# Mutating a nanobody against D-ribose pyranase

Our target was D-ribose pyranase from Oscillospiraceae: MLETGLINRPMSDLLVSLGHTDCIAIADAGLPLPVGVPVVDVSLKVNMPTMTDVLEEVLQYFLCERYLLAAELERANPSIYRQTTDLLQKSLGAPEREIINHEDLKRKLSSCKGIIRTGDFHAYSNVLLYAGSSSRFTRECT

Our starting nanobody, numbered sequentially rather than by an antibody scheme, was: QVQLQESGGGLVQPGGSLRLSCAASGTGFRMPAMGWYRQAPGKERELVASIKQLGKIKYAESVEGRFTISRDNVKNTLYLQMNSLKPEDTAMYYCRDLLRQSWGQGTQVTVSS

Co-folded model of the target and the binder:
Amino acid sequence: MLETGLINRPMSDLLVSLGHTDCIAIADAGLPLPVGVPVVDVSLKVNMPTMTDVLEEVLQYFLCERYLLAAELERANPSIYRQTTDLLQKSLGAPEREIINHEDLKRKLSSCKGIIRTGDFHAYSNVLLYAGSSSRFTRECT
Amino acid sequence: QVQLQESGGGLVQPGGSLRLSCAASGTGFRMPAMGWYRQAPGKERELVASIKQLGKIKYAESVEGRFTISRDNVKNTLYLQMNSLKPEDTAMYYCRDLLRQSWGQGTQVTVSS
């Protein structure tokens, strides 16, 4: 079998369901999750997978136009911040980066269409991703 | 809804080359994860090559070194350059969106003397 698609079916179902401007989150192991938002829990054990492990796989299939990070991430875990921004900068959507405080990020979780929970134990390792659609906009891409 | 259209197939002699194209019709939709598949008569469709948004490329062992997958992100067009063609490469070639698992109509490649 030559499977090349996203093999986690709940995750691929979530990604397929997204319309333009819909939001998902990739959350660390400790993030308090809101009631009523679907959760795709991919955690296995401590730091497996990390948030950036999951982000790298999601970005193979997901056109992201905008993303949110907590300001606390860069201060607490600068290498994870850099890995995250590097991955997103390479993506086709050329997404806009927004930095907000962690409390504001938590308040936005209830508006997500789904949350992917990871095993990441690094503080503040959460990202919100907004689905793009190039069909509505003329933009130059690399 | 995105529709996929393959082109560039045809008849070619062994050792020849062809370049296949796959375009999304009627939209500028991005294709972050795409693949080329082929189906010879009486056989299952098989992966030939795939390309994903962050530059991950995979080839079937039977075509590695002879075929090159690429894309133009501005034109939303996927390509397959096929060199050193063999009769065994004779098949209907299909473009596929790997997230939505949707298919194009196919373009025939025939390699014979």

Every structure here was computed, and every effect on binding reflects a model's judgment of the interface, not a measurement.

## Round 1: S50F and L99F

We began with S50F in the nanobody's CDR2 and L99F in its CDR3, and the pair was predicted to bind worse. Ser50 had rested against target Thr4, while Leu99 had occupied a largely hydrophobic patch formed by target Ser12, Leu15, Val16 and Tyr61. With both phenylalanines present, the nanobody could not be placed reliably. Either ring may have been too bulky, and the starting design remained the incumbent.

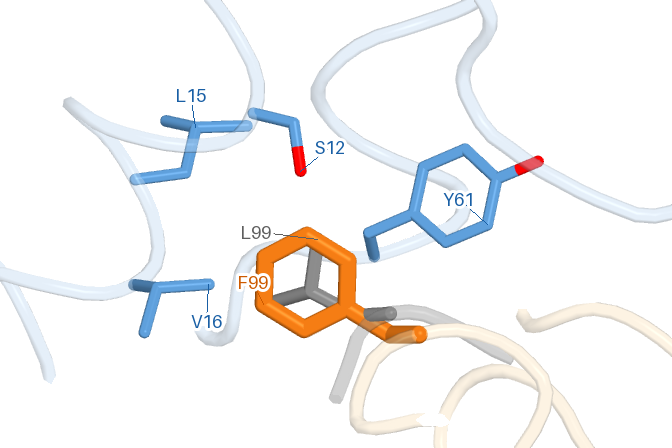
L99F beside target Ser12, Leu15, Val16 and Tyr61, with the old side chain gray, the new one orange and target residues blue. Dashes in these pictures mark polar contacts in a single prediction; the text goes by what most predictions agree on, which may be fewer bonds.

## Round 2: K52L and L99Y

Next came K52L in CDR2 with L99Y, a large predicted loss. Consider what Lys52 had been doing: it hydrogen-bonded to the target's Thr4 backbone and to Tyr61, and lay against Gln60 and Tyr61. A leucine side chain cannot make those bonds, and tyrosine at 99 brought bulk and a hydroxyl to a greasy patch. Either could have hurt, though no dependable binding mode emerged to show how.

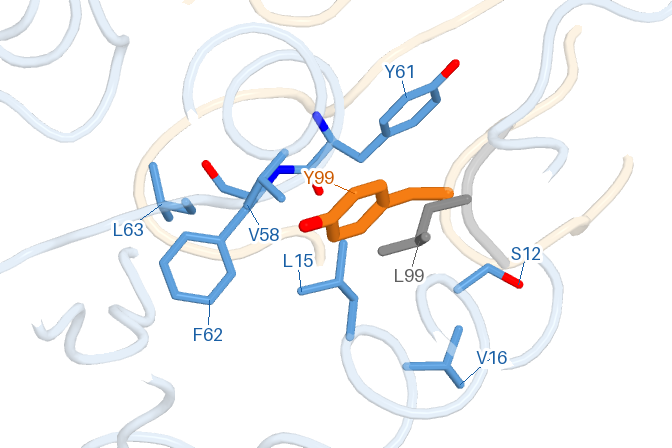
L99Y, overlaid on the incumbent's pose, near target Ser12, Leu15, Val16 and Tyr61.

## Round 3: R30T and Q53F

A variant combining R30T in CDR1 with Q53F in CDR2 was predicted to bind worse. Arg30 had leaned on target Leu63 and Leu92, and Gln53 had hydrogen-bonded to the backbone of target Leu59, Phe62 and Leu92. The new complex was uncertain, so we can only infer that threonine lacked the reach, or that phenylalanine fitted poorly among those backbone groups.

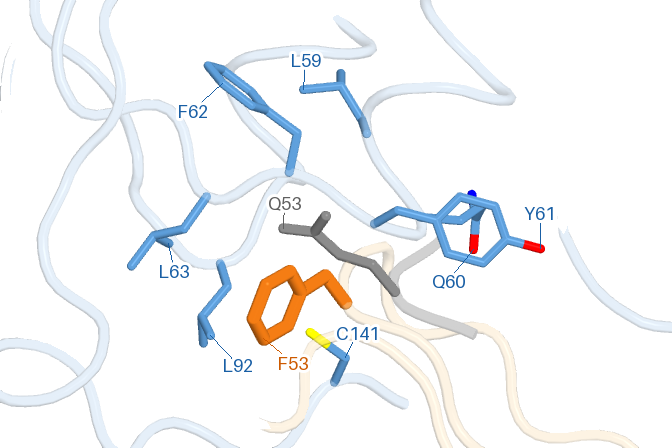
Q53F among target Leu59, Gln60, Tyr61, Phe62, Leu63 and Leu92.

## Round 4: Q53G

Q53G, on its own, produced a large predicted gain. Glutamine's side-chain bonds disappeared, but the nanobody shifted, and the backbone of Gly53 hydrogen-bonded directly to the backbone of target Gln60 and Leu92. In CDR1, Pro32 picked up target Phe62, Leu63 and Leu92, while framework Leu47 let go of target Thr4.

So a side chain with plenty of contacts had proved dispensable. Removing it probably let the two main chains settle together. This design became the incumbent.

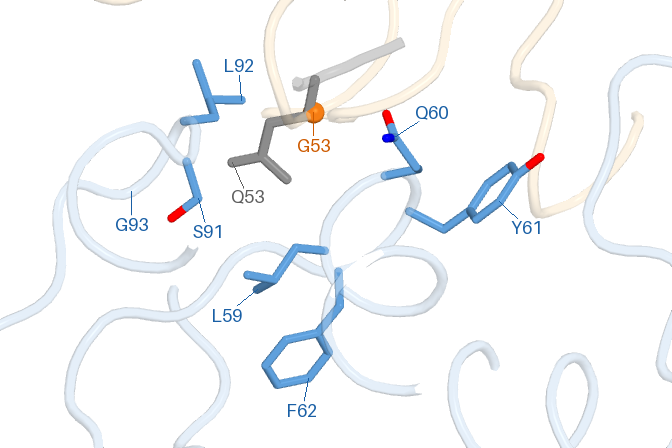
Q53G beside target Leu59, Gln60, Phe62, Ser91 and Leu92.

## Round 5: P32K and G53N

With P32K and G53N, the nanobody was predicted to bind far worse than the new incumbent. Pro32 had nestled against target Tyr61, Phe62, Leu63 and Leu92, an unpromising place for lysine's charge. Asparagine, meanwhile, put a side chain back where Gly53 had met the target's backbone. The model found no convincing arrangement, and either mutation could have been responsible.

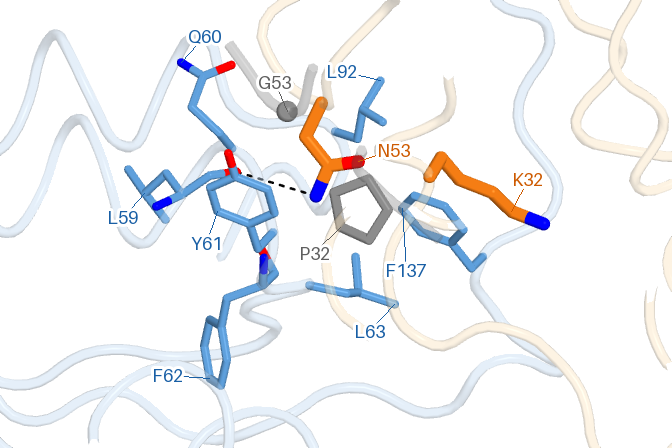
G53N and P32K with target Gln60, Tyr61, Phe62, Leu63 and Leu92.

## Round 6: L54F and R96T

Pairing L54F in CDR2 with R96T in CDR3 gave a large predicted loss. Leu54 had fitted among the target's helical residues Glu56, Leu59, Gln60, Lys90 and Ser91, with its backbone hydrogen-bonded to Gln60. Phenylalanine reached target Leu87 but gave up Glu56 and that bond. The nanobody's Pro32 also lost target Leu63 and Leu92, and its Arg71 lost Leu92.

Perhaps the ring wedged the surfaces apart. Position 96 made no consistent contact before or after, but we cannot exclude an indirect effect.

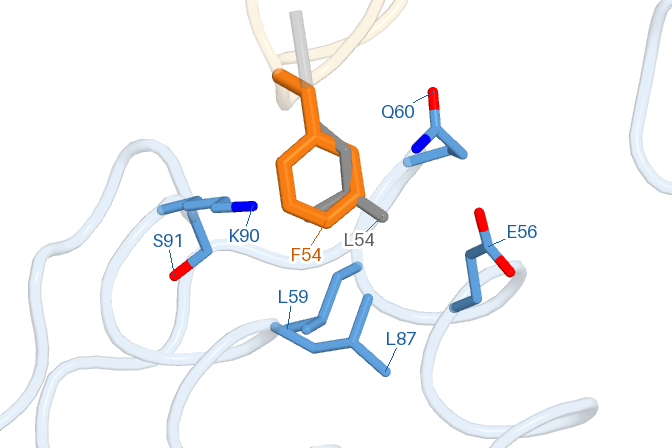
L54F among target Glu56, Leu59, Gln60, Leu87, Lys90 and Ser91.

## Round 7: F29L and L54S

F29L in CDR1 arrived with L54S, and the result was predicted to bind far worse. Ser54 hydrogen-bonded to target Gln60 and, backbone to backbone, to Leu59, but leucine's packing was gone. Leu29 only grazed target Ser134, where Phe29 had rested. The nanobody's Arg30 gained bonds to the backbone of target Leu15 and Leu18, yet its Pro32 lost Leu63 and Leu92, and its Arg100 lost Val16. Apparently the new hydrogen bonds did not repay the missing hydrophobic contact.

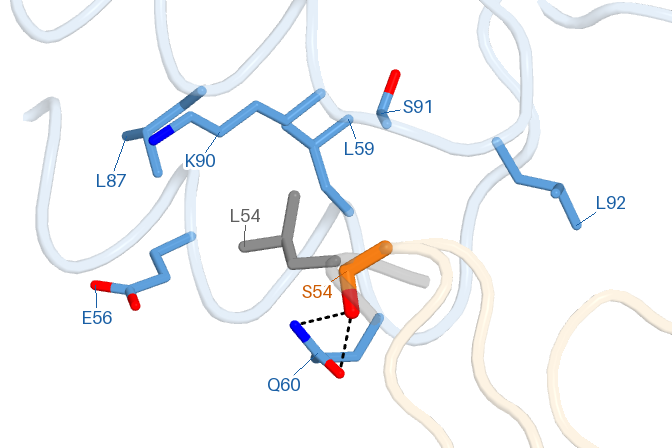
L54S with target Glu56, Leu59, Gln60, Lys90 and Ser91.

## Round 8: R30Y and A33G

Two CDR1 mutations, R30Y and A33G, left predicted binding essentially unchanged. Tyr30 kept arginine's contacts with target Leu63 and Ser134 and added Phe137. Gly33 traded alanine's contact with target Tyr61 for a main-chain hydrogen bond with Gln60. In the framework, Asn73 reached target Phe137 and Asn76 bonded to Ser134. Those additions brought no clear benefit, for reasons the contacts do not reveal, and the incumbent stayed.

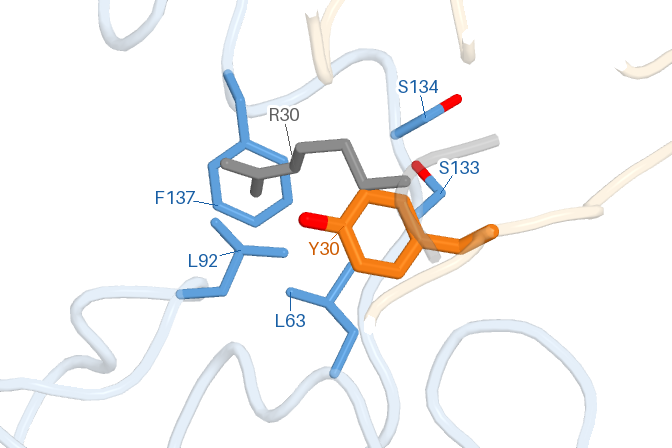
R30Y near target Leu63, Leu92, Ser133, Ser134 and Phe137.

## Round 9: L54F and L99I

L54F returned, now with L99I, and the predicted loss was large. Both leucines had been well surrounded, one by the target helices carrying Leu59 and Lys90, the other by the patch around Leu15. An enlarged side chain at 54 or a beta-branched one at 99 may have spoiled the fit, but the structure was too uncertain to say.

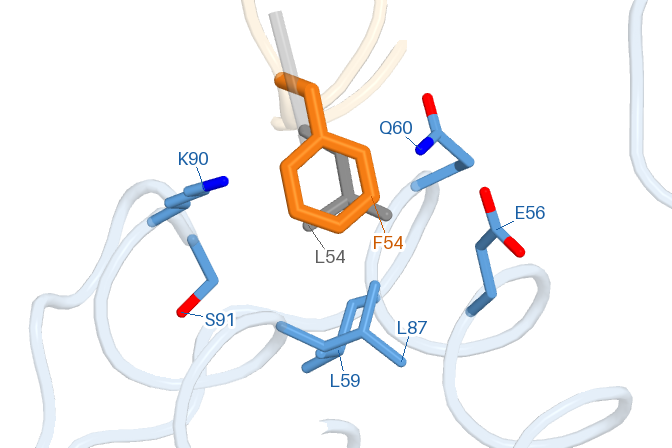
L54F beside target Glu56, Leu59, Gln60, Leu87, Lys90 and Ser91.

## Round 10: P32K and G53I

The combination of P32K and G53I was predicted to bind far worse. As in round 5, a charge replaced proline at a hydrophobic surface, a side chain appeared where glycine had bonded to target Gln60 and Leu92, and no reliable complex formed. Notice that lysine again came with a change at 53, so its own cost stayed unknown.

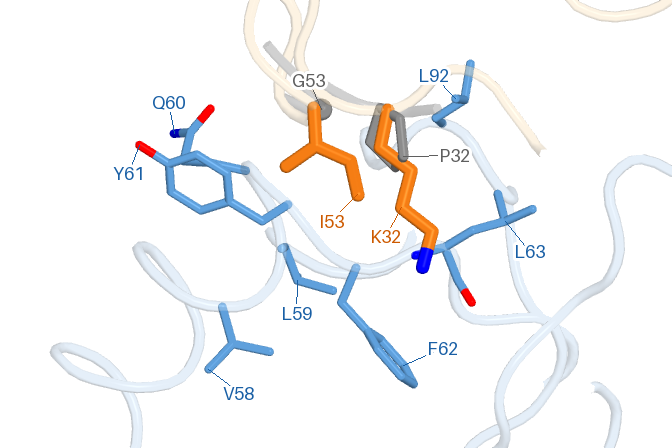
G53I and P32K, overlaid on the incumbent's pose, with target Gln60, Tyr61, Phe62, Leu63 and Leu92.

## Round 11: R30H and L99F

R30H together with L99F brought a large predicted loss. His30 left target Leu63 and Ser134 for Gly132, touching it and bonding to its backbone. Phe99 retained leucine's partners and added target Leu6, while the neighbouring Arg100 lost target Val16. The ring may have displaced CDR3, or leaving Leu63 may have been costly; these modest changes do not readily explain so large a drop.

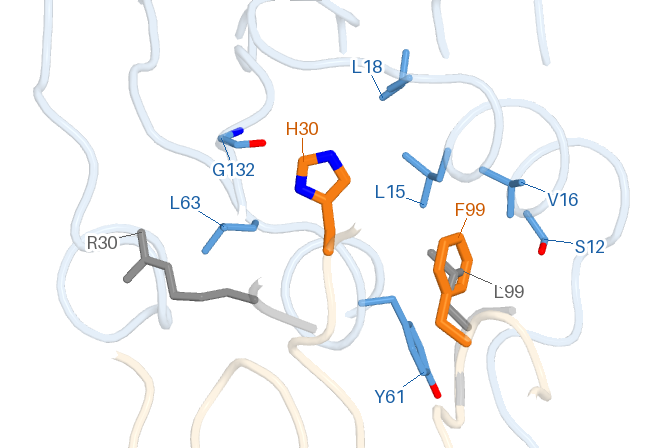
L99F and R30H with target Ser12, Leu15, Val16, Tyr61, Leu63 and Gly132.

## Round 12: G53V and L98I

Then came G53V with L98I in CDR3, a design predicted to bind far worse. It had no trustworthy pose to inspect. Leu98 had only brushed target Gly5, Leu6 and Tyr61, whereas Gly53 had bonded directly to the target's backbone. That makes crowding by valine the likelier cause, though it was not tested alone.

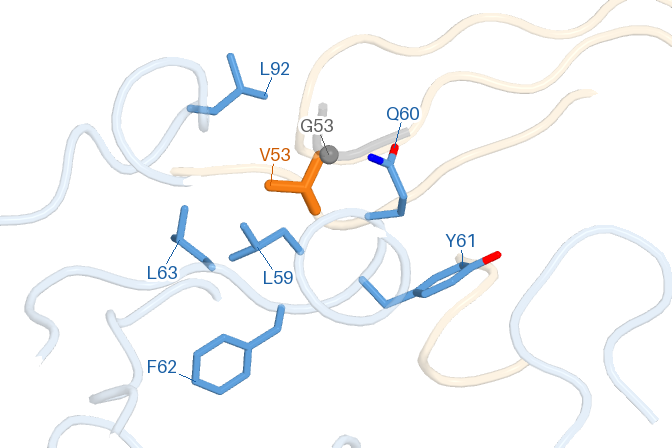
G53V among target Leu59, Gln60, Tyr61, Phe62, Leu63 and Leu92.

## Round 13: L54E

The single mutation L54E caused a large predicted loss, and here we can assign the blame. Leucine had covered target Leu59 and its neighbours; with glutamate, the model could no longer position the nanobody with confidence. Burying a carboxylate near target Glu56 was plausibly too costly, even with Lys90 close by.

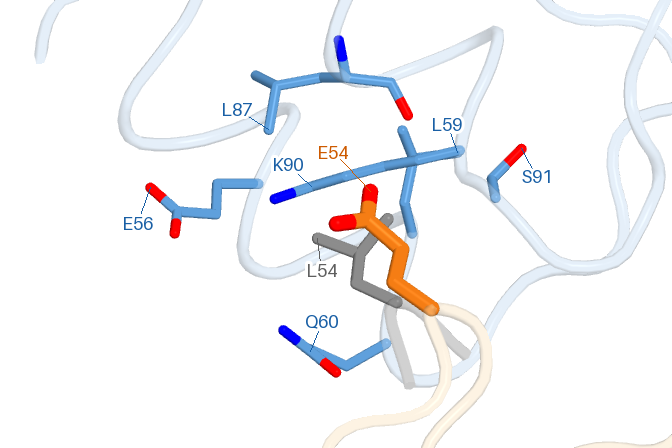
L54E, overlaid on the incumbent's pose, among target Glu56, Leu59, Gln60, Lys90 and Ser91.

## Round 14: R30Q and P32V

With R30Q and P32V in CDR1, the nanobody was predicted to bind better. Gln30 held on to target Leu63, exchanged Ser134 for Ser133 and hydrogen-bonded to the Gly132 backbone. Val32 preserved proline's contacts with target Tyr61, Phe62, Leu63 and Leu92. The pair may have helped by adding a polar bond while keeping the hydrophobic surface covered. Both mutations joined Q53G in the incumbent.

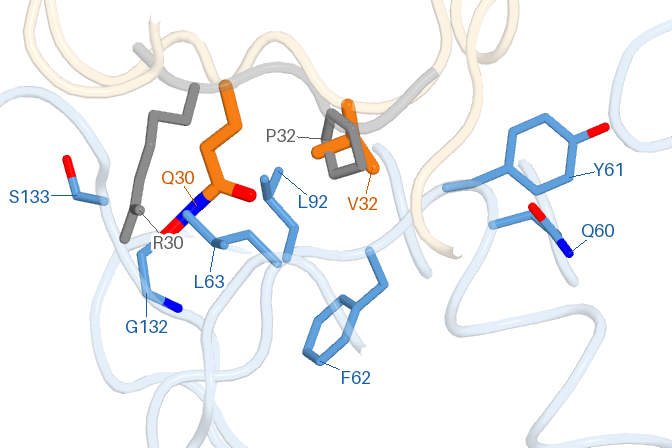
P32V and R30Q with target Tyr61, Phe62, Leu63, Leu92, Gly132 and Ser133.

## Round 15: F29Y and M31I

F29Y and M31I, also in CDR1, yielded a predicted gain. Like their predecessors, Tyr29 and Ile31 only skimmed target Ser134 and Leu92, respectively. The differences lay around them. The nanobody's Gly28 gained a main-chain hydrogen bond with target Ser134, and its Gln30 and Asn73 reached Phe137, although Gln30 lost Ser133 and Val32 lost Phe62 and Leu63. The pair probably acted by reshaping the loop, and both were kept.

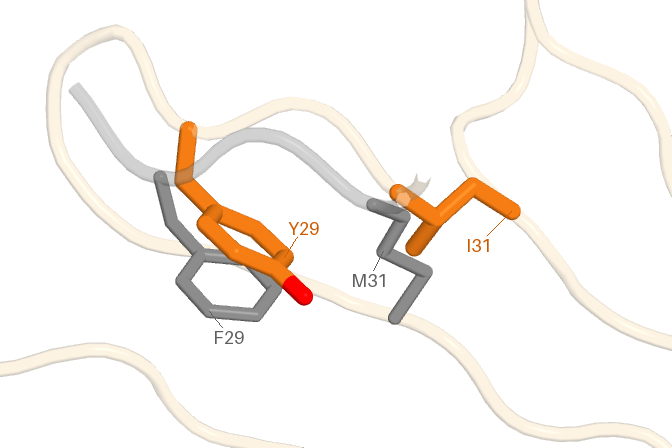
F29Y and M31I, with no target residue near enough to be drawn.

## What this target wants from a binder

The best design carried F29Y, R30Q, M31I, P32V and Q53G. Its interface was confidently modelled, and it was predicted to bind far better than the start.

Here is its sequence: QVQLQESGGGLVQPGGSLRLSCAASGTGYQIVAMGWYRQAPGKERELVASIKGLGKIKYAESVEGRFTISRDNVKNTLYLQMNSLKPEDTAMYYCRDLLRQSWGQGTQVTVSS

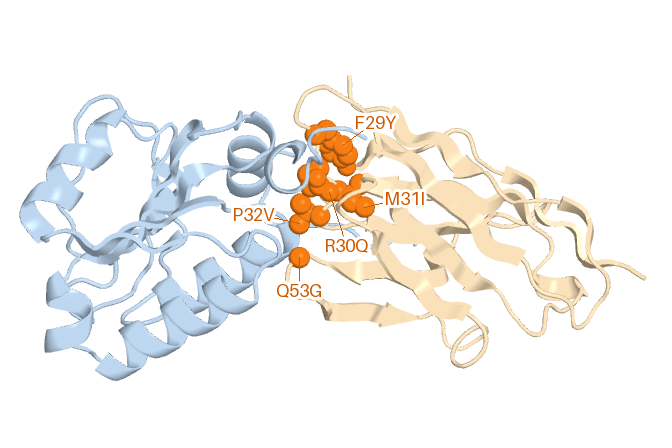
The whole final complex, with the target pale blue, the nanobody pale orange and side chains that differ from the start as orange spheres.

So what should you take away? The predictions favored a CDR2 pressed against the target around Gln60 and Leu92. Glycine at 53, bonding backbone to backbone, gave the one gain traceable to a single mutation. Beside it, the predictions favored leucine at 54, between two target helices, and lysine at 52, which in the best design formed a salt bridge with target Glu3 and a hydrogen bond to Tyr61.

In CDR3, they favored keeping Leu99 on the target's Leu15, Val16 and Tyr61 patch. In CDR1, they favored a compact nonpolar residue at 32 together with glutamine at 30, supported by Tyr29 and Ile31. Framework Tyr37 and Trp103 against target Leu2, and Arg71 and Asn73 against target Leu92, rounded out the interface but were never varied.

The predictions argued most directly against a negative charge at 54 and a side chain at 53. Designs with phenylalanine or serine at 54, leucine at 52, lysine at 32, or an aromatic residue or isoleucine at 99 were also predicted to bind worse, though always alongside a second mutation. Overall, a close fit seemed to matter more to predicted binding than added bulk or extra hydrogen bonds.